User: The target is an N-acetyltransferase domain-containing protein.

Target sequence: MILRSLQSSEIDLIWQQISRRELITQNYIQKQQKLELVDCFFDVQNWDSYHLENDPPKLKQLYAQGSIFVGAFDASEKLVGVSVVSNQVITDYPHAKLLHYFYVDADQQGQGIGAKLMQAAKESAKQLGADQLYISATPSRRTVDFYMKHGAQPLNAPDQQLWQLEPEDIHLLCKL

Starting minibinder: MDEEIRQFFRRAHRRYGPYPLDNLGLTPEDLRDPETREELYEEFRDNPYFRYEFDRLIERILR

Expert: Every structure and binding outcome here is predicted by computation rather than measured.

User: I'm deciding whether to order the binder variant with Arg15 to Tyr, Pro48 to Ser and Tyr49 to Leu. Does it bind better or worse than its parent, the starting design?

Expert: Far worse; predicted binding drops sharply. In the parent, Arg15 forms salt bridges with the target's Glu166, Glu168 and Asp169, Pro48 rests on target Asp39, and Tyr49 nestles among target residues including Ile29, Val38 and Phe42. The variant cannot be placed reliably. Losing both the charge and the large ring at 49 probably hurts, but the edits are not separated.

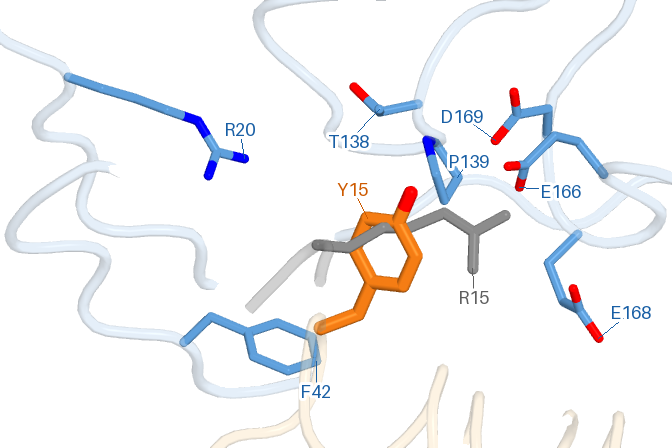
Binder Arg15 to Tyr, with the old side chain gray, the new one orange and target residues, including Glu166, Glu168 and Asp169, blue. Only one of the repeated predictions is pictured each time, with dashes for its possible hydrogen bonds; the discussion ignores those that don't recur across predictions.

User: Is binding better after Arg15 to His, Tyr52 to Ile and Glu53 to Met, or not?

Expert: Not better; it is predicted to be about the same, so the parent stays. His15 gives up the salt bridges but hydrogen-bonds to target Asp169, which may compensate. Ile52 touches target Val38 instead of Ile29 and Lys31, and Met53 lies against target Glu168 without the former like charge.

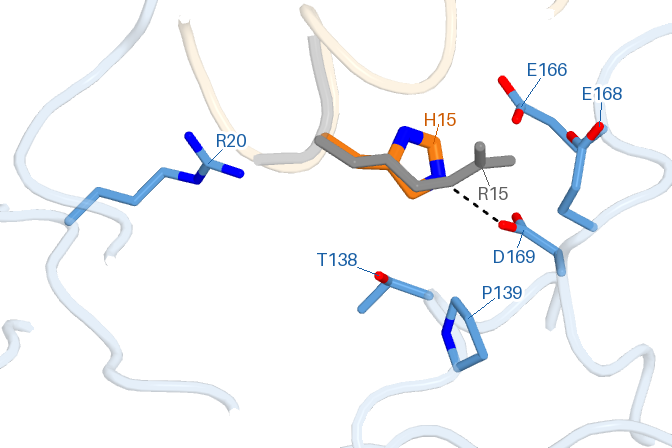
Binder Arg15 to His near target Arg20, Thr138 and Asp169.

User: Is binding lost with Arg15 to Met, Tyr16 to Phe and Arg60 to Ile?

Expert: Yes, predicted binding declines steeply, and no dependable pose emerges. The edits remove Arg15's charge, the Tyr16 hydroxyl beside target Asn27, and the arginine resting on target Trp163. Methionine cannot form salt bridges with the acidic patch, a plausible cause that this variant does not isolate.

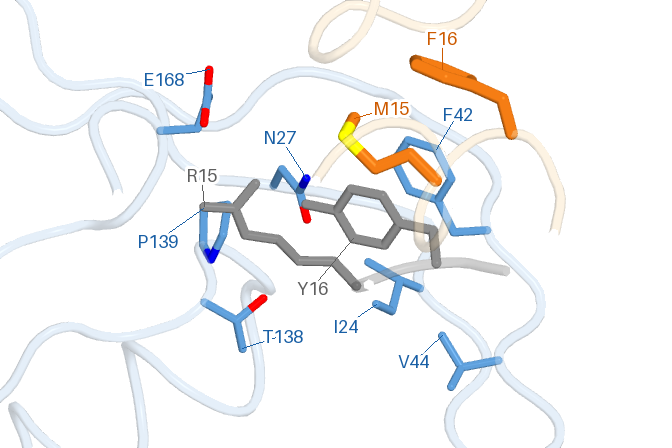
Binder Arg15 to Met and Tyr16 to Phe, laid onto the parent's pose, near target Asn27, Phe42 and Glu168.

User: Would a variant with His13 to Lys, Arg15 to Lys and Pro28 to Ala bind better or worse than the parent?

Expert: Better; predicted binding improves, and this becomes the parent. His13 only grazes target Asp48, whereas Lys13 forms a salt bridge with it and a hydrogen bond to target Ser49. Lys15 keeps the bridges to target Glu166 and Asp169, loses the one to Glu168, and adds packing against Thr138 and Pro139. Position 28, in the second helix, has no lasting target contact either way. The lysines are the likelier contributors, though neither is tested alone.

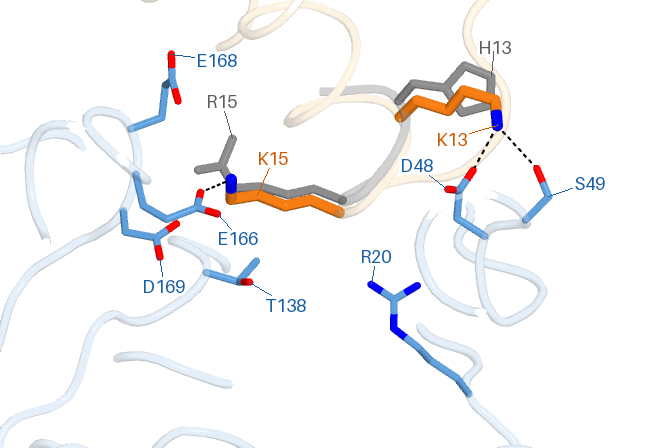
Binder Arg15 to Lys and His13 to Lys near target Asp48, Ser49, Glu166 and Asp169.

User: Is binding better after Asn47 to Gly, or not?

Expert: Not better; the prediction is essentially unchanged, and the edit is not kept. In a binder loop, Asn47 lies against target Cys40 and Phe42 and hydrogen-bonds to the backbone of Phe41. Glycine merely brushes target Asp39. Binder Arg56 and Arg60 pick up contacts with target Pro167 and Trp163, perhaps offsetting the loss.

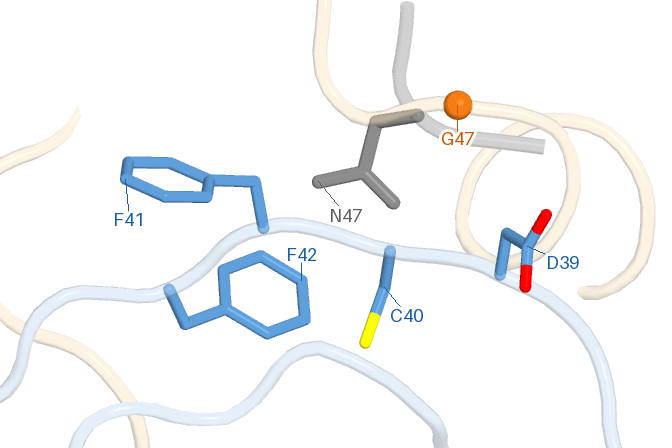
Binder Asn47 to Gly beside target Asp39, Cys40, Phe41 and Phe42.

User: Is binding lost with Phe8 to Glu, Arg10 to Phe and Lys13 to Gly?

Expert: Yes, computed binding falls heavily, leaving no trustworthy pose. In the parent's first helix, Phe8 leans on target Glu168 and Arg10 on target Tyr50. Glu8 would put an acid beside an acid, while Gly13 forfeits the bridge to target Asp48 and may loosen the helix. Any of the edits could contribute.

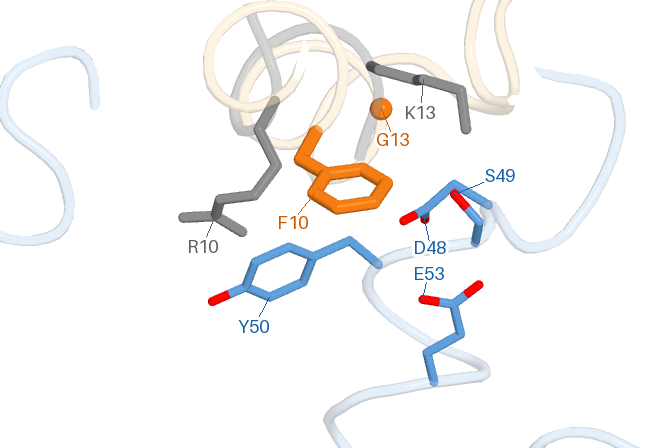
Binder Lys13 to Gly and Arg10 to Phe near target Asp48, Ser49 and Tyr50.

User: I'm considering ordering Tyr16 to Phe alone. Does it bind better or worse?

Expert: Neither, it's predicted to be about the same, so Tyr16 stays. The ring still sits against target Ile24 and Phe42. The hydrogen bond to target Asn27 gives way to packing with Asn27, Thr138 and Pro139, apparently an even trade in this parent.

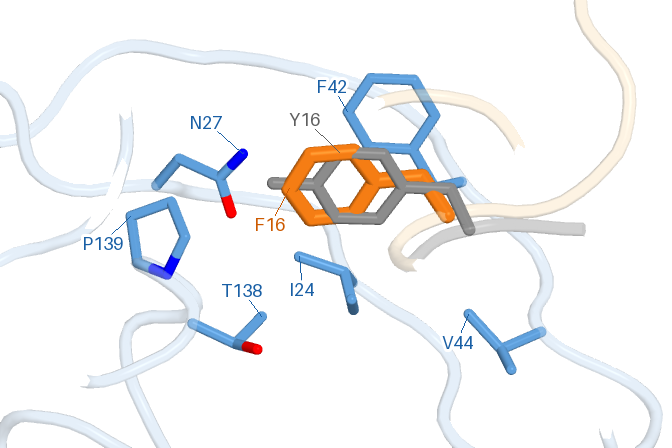
Binder Tyr16 to Phe among target Ile24, Asn27 and Phe42.

User: Is binding better after Phe8 to Tyr, or not?

Expert: No, it's predicted to be worse. Either ring meets target Glu168, but with the added hydroxyl the binder shifts. Some new contacts form, while Arg10 leaves target Tyr50 and Arg14 loses its backbone hydrogen bond to target Arg20. The rearrangement may cost more than it returns.

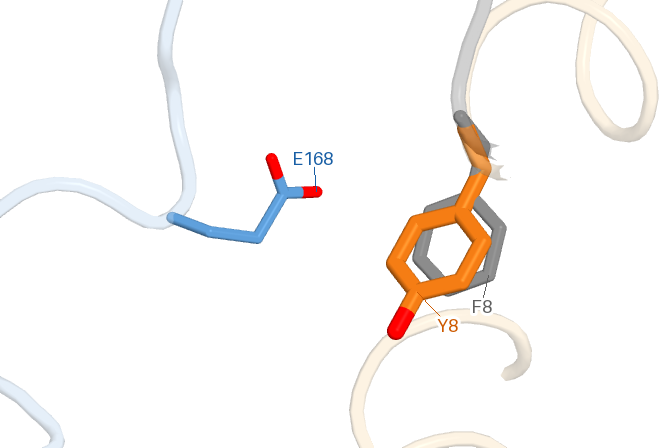
Binder Phe8 to Tyr beside target Glu168.

User: Is binding lost with Arg10 to Glu?

Expert: No, it's preserved in the prediction, and the parent stays. Arg10 rests against target Tyr50, which glutamate hardly reaches. Since even a charge reversal is tolerated, this contact seems to contribute little here.

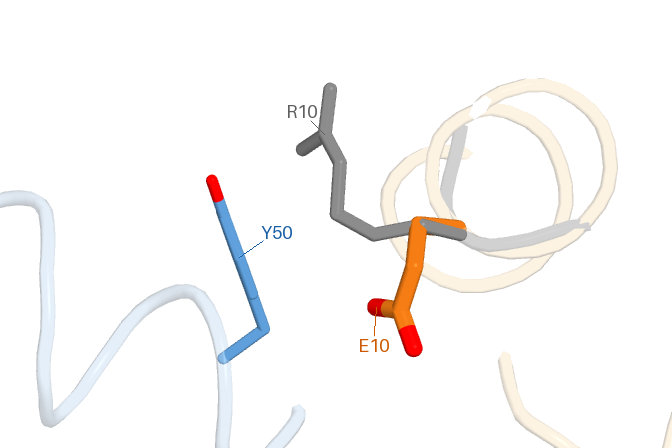
Binder Arg10 to Glu beside target Tyr50.

User: Does the variant with Lys13 to Glu, Asn47 to Ser and Glu53 to Asp bind better or worse?

Expert: Far worse; modelled binding drops substantially. Glu13 loses the lysine's bonds to target Asp48 and Ser49, Ser47 only skims target Cys40 through Phe42, and Asp53 stays against target Glu168. Binder Phe50 also leaves target Phe42. Because glycine is tolerated at 47, the reversed charge at 13 is the leading suspect, though unproven.

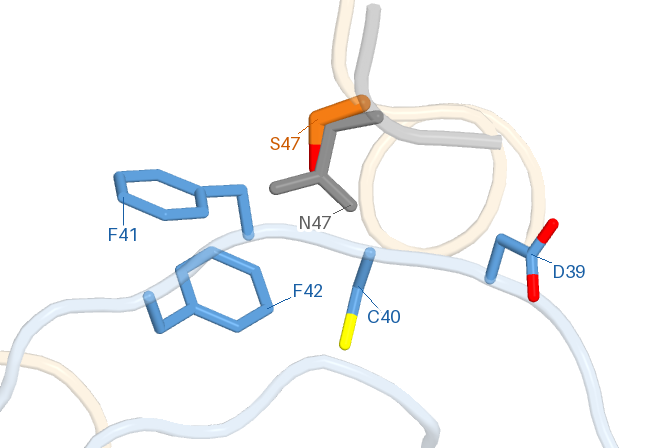
Binder Asn47 to Ser near target Cys40, Phe41 and Phe42.

User: Is binding better after Tyr16 to Phe, Tyr52 to Ile and Glu53 to Val, or not?

Expert: Not better; predicted binding holds roughly level, and none is kept. Phe16 again trades a hydrogen bond for packing. In the fourth helix, Ile52 keeps target Ile29 and exchanges Lys31 for Val38, while Val53 still touches target Glu168. Removing the like charge there brings no evident gain in this combination.

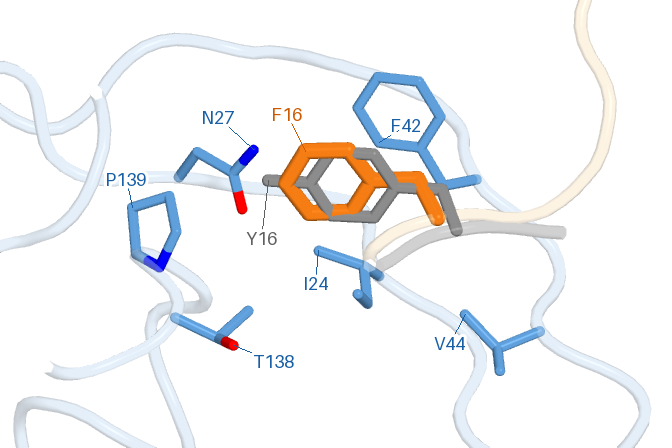
Binder Tyr16 to Phe with target Asn27, Phe42, Thr138 and Pro139.

User: Is binding lost with Arg10 to Val, Tyr16 to Leu and Glu53 to Ser?

Expert: Yes, it is expected to decline greatly. Val10 still meets target Tyr50, but Leu16 loses target Ile24 and Asn27 and scarcely reaches Phe42, and Ser53 only grazes target Glu168. Binder Arg14 and Lys15 also lose their backbone hydrogen bonds to target Arg20. Positions 10 and 53 tolerate other edits, which suggests the missing ring at 16 matters most.

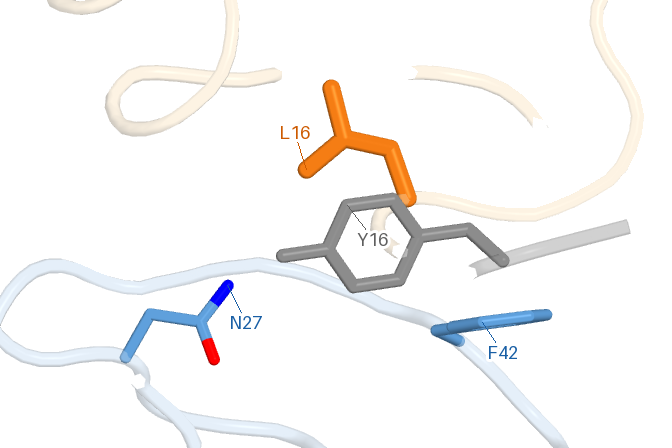
Binder Tyr16 to Leu near target Asn27 and Phe42, with the parent laid onto the new pose.

User: I'm weighing an order of the Phe8 to Asn variant. Does it bind better or worse?

Expert: Far worse; predicted binding plunges with this edit alone. Phe8 lies against target Glu168, but the variant has no reliable pose to compare. That modest contact hardly explains so large an effect; the hydrophobic ring may also help hold the first helix in place.

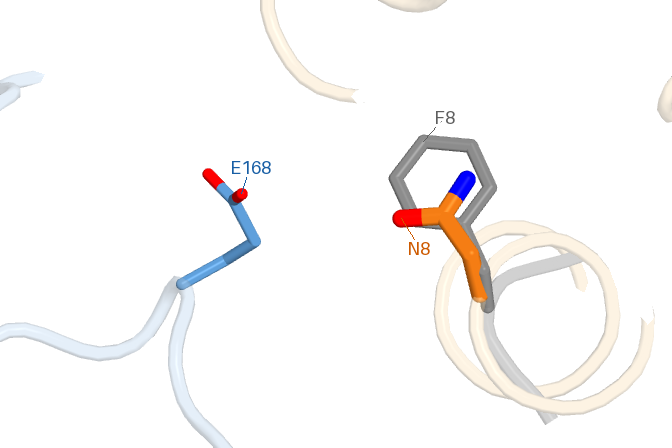
Binder Phe8 to Asn beside target Glu168.

User: Is binding better after Phe8 to Tyr, Arg14 to Glu and Arg56 to Leu, or not?

Expert: No, it's predicted to be much worse. Glu14 still lies against target Tyr50 and His51, but a like charge replaces the salt bridge to target Glu166. Tyr8 nearly loses target Glu168, and Leu56 gives up a faint touch on target Trp163 and Pro167. Tyr8 is already unfavorable alone, and repulsion at 14 plausibly adds to that.

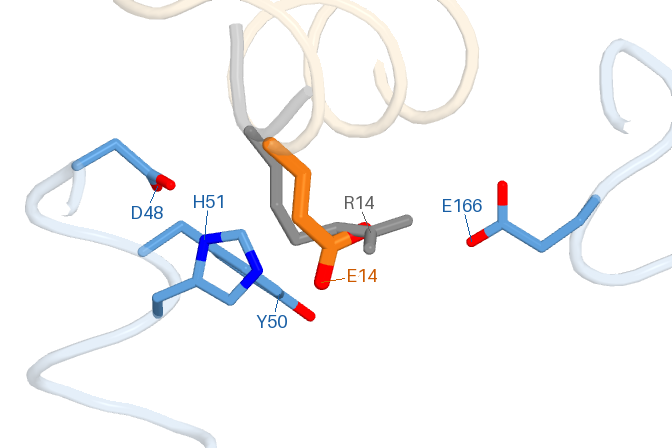
Binder Arg14 to Glu near target Tyr50, His51 and Glu166.

User: Is binding lost with Glu53 to Met?

Expert: No, computed binding stays about the same, and the parent is retained. Methionine keeps the contact with target Glu168 without the negative charge, while binder Tyr49 slips off target Pro139. The apparent repulsion at 53 seems to cost little.

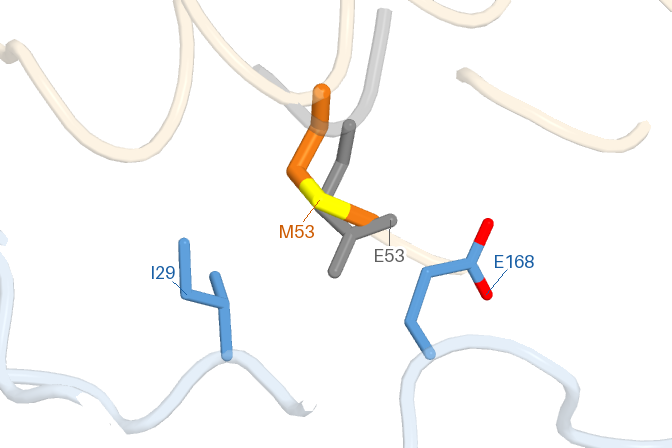
Binder Glu53 to Met near target Ile29 and Glu168.

User: Would the Arg56 to Ile variant bind better or worse than the parent?

Expert: Better; predicted binding improves, making this the new parent. Arg56, in the fourth helix, only brushes target Trp163 and Pro167, and isoleucine makes no consistent target contact. Elsewhere, Arg10 gains a hydrogen bond to target Tyr50 and Arg14 loses its bridge to target Glu166. These contacts don't clearly explain the gain, which may be indirect.

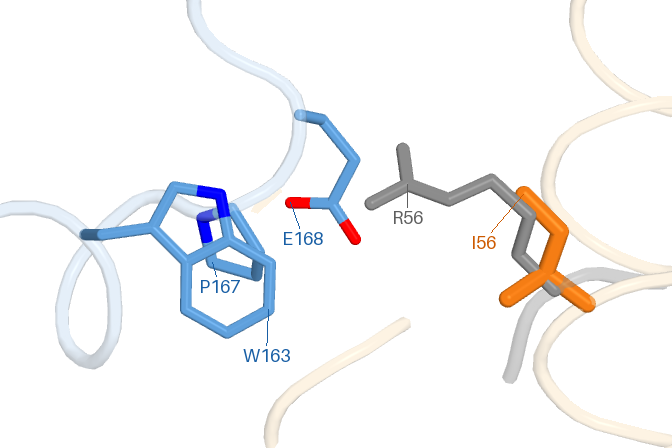
Binder Arg56 to Ile with target Trp163, Pro167 and Glu168.

User: In this parent, is binding better after Tyr16 to Phe, or not?

Expert: No, here it's predicted to be worse. Phe16 makes the same exchange of the hydrogen bond to target Asn27 for wider packing. Now, however, Arg10 also loses its hydrogen bond to target Tyr50, and Arg14 switches its salt bridge from target Asp55 to Glu166. These changes may be why an edit that is neutral with Arg56 is costly with Ile56.

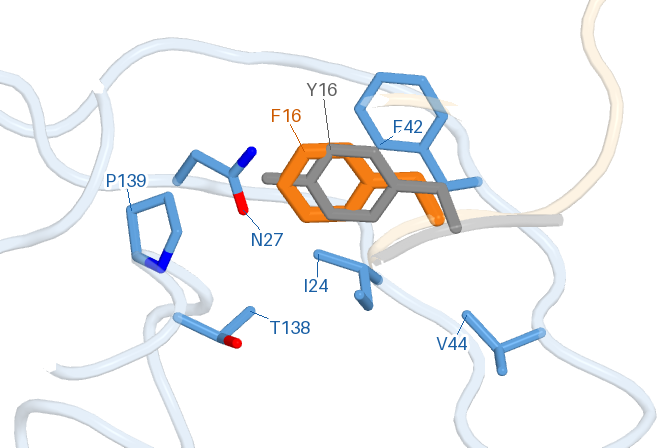
Binder Tyr16 to Phe amid target Ile24, Asn27, Phe42 and Pro139.

User: Which design comes out best overall?

Expert: The one carrying His13 to Lys, Arg15 to Lys, Pro28 to Ala and Arg56 to Ile. It is predicted to bind better than the start, with a confidently modelled interface.

Final sequence: MDEEIRQFFRRAKRKYGPYPLDNLGLTAEDLRDPETREELYEEFRDNPYFRYEFDILIERILR

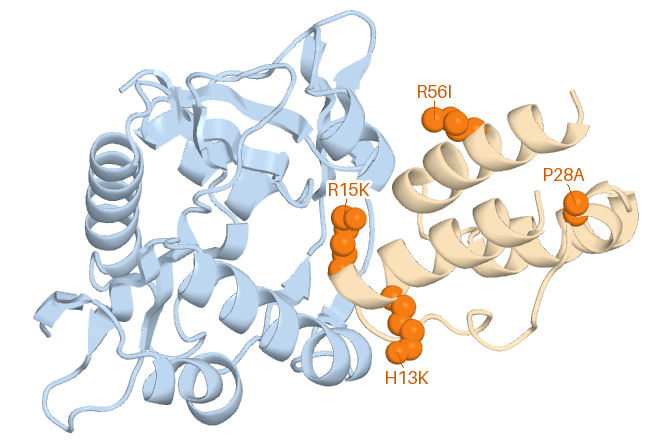
The whole final complex, with the target pale blue, the binder pale orange and side chains that differ from the start as orange spheres.

User: What does this target want from a binder?

Expert: The predictions favor a positively charged first helix facing the target's acids: Arg11 at target Glu168, Lys13 at Asp48, Arg14 at Asp55 or Glu166, and Lys15 at Glu166 and Asp169. They also favor phenylalanine at binder position 8 and an aromatic ring at 16, preferably tyrosine, against target Ile24, Asn27 and Phe42. Binder Tyr49 covers the largely hydrophobic patch around target Ile29, Val38 and Phe42 and looks worth keeping, though it is never edited alone. Isoleucine is preferred over arginine at binder position 56, while 10, 47, 52 and 53 accept some substitutions.

The predictions argue against tyrosine or asparagine at binder position 8. With less certainty, because these edits come in combinations, they also disfavor acids at 8, 13 or 14, tyrosine or methionine at 15, and leucine in place of the rings at 16 and 49.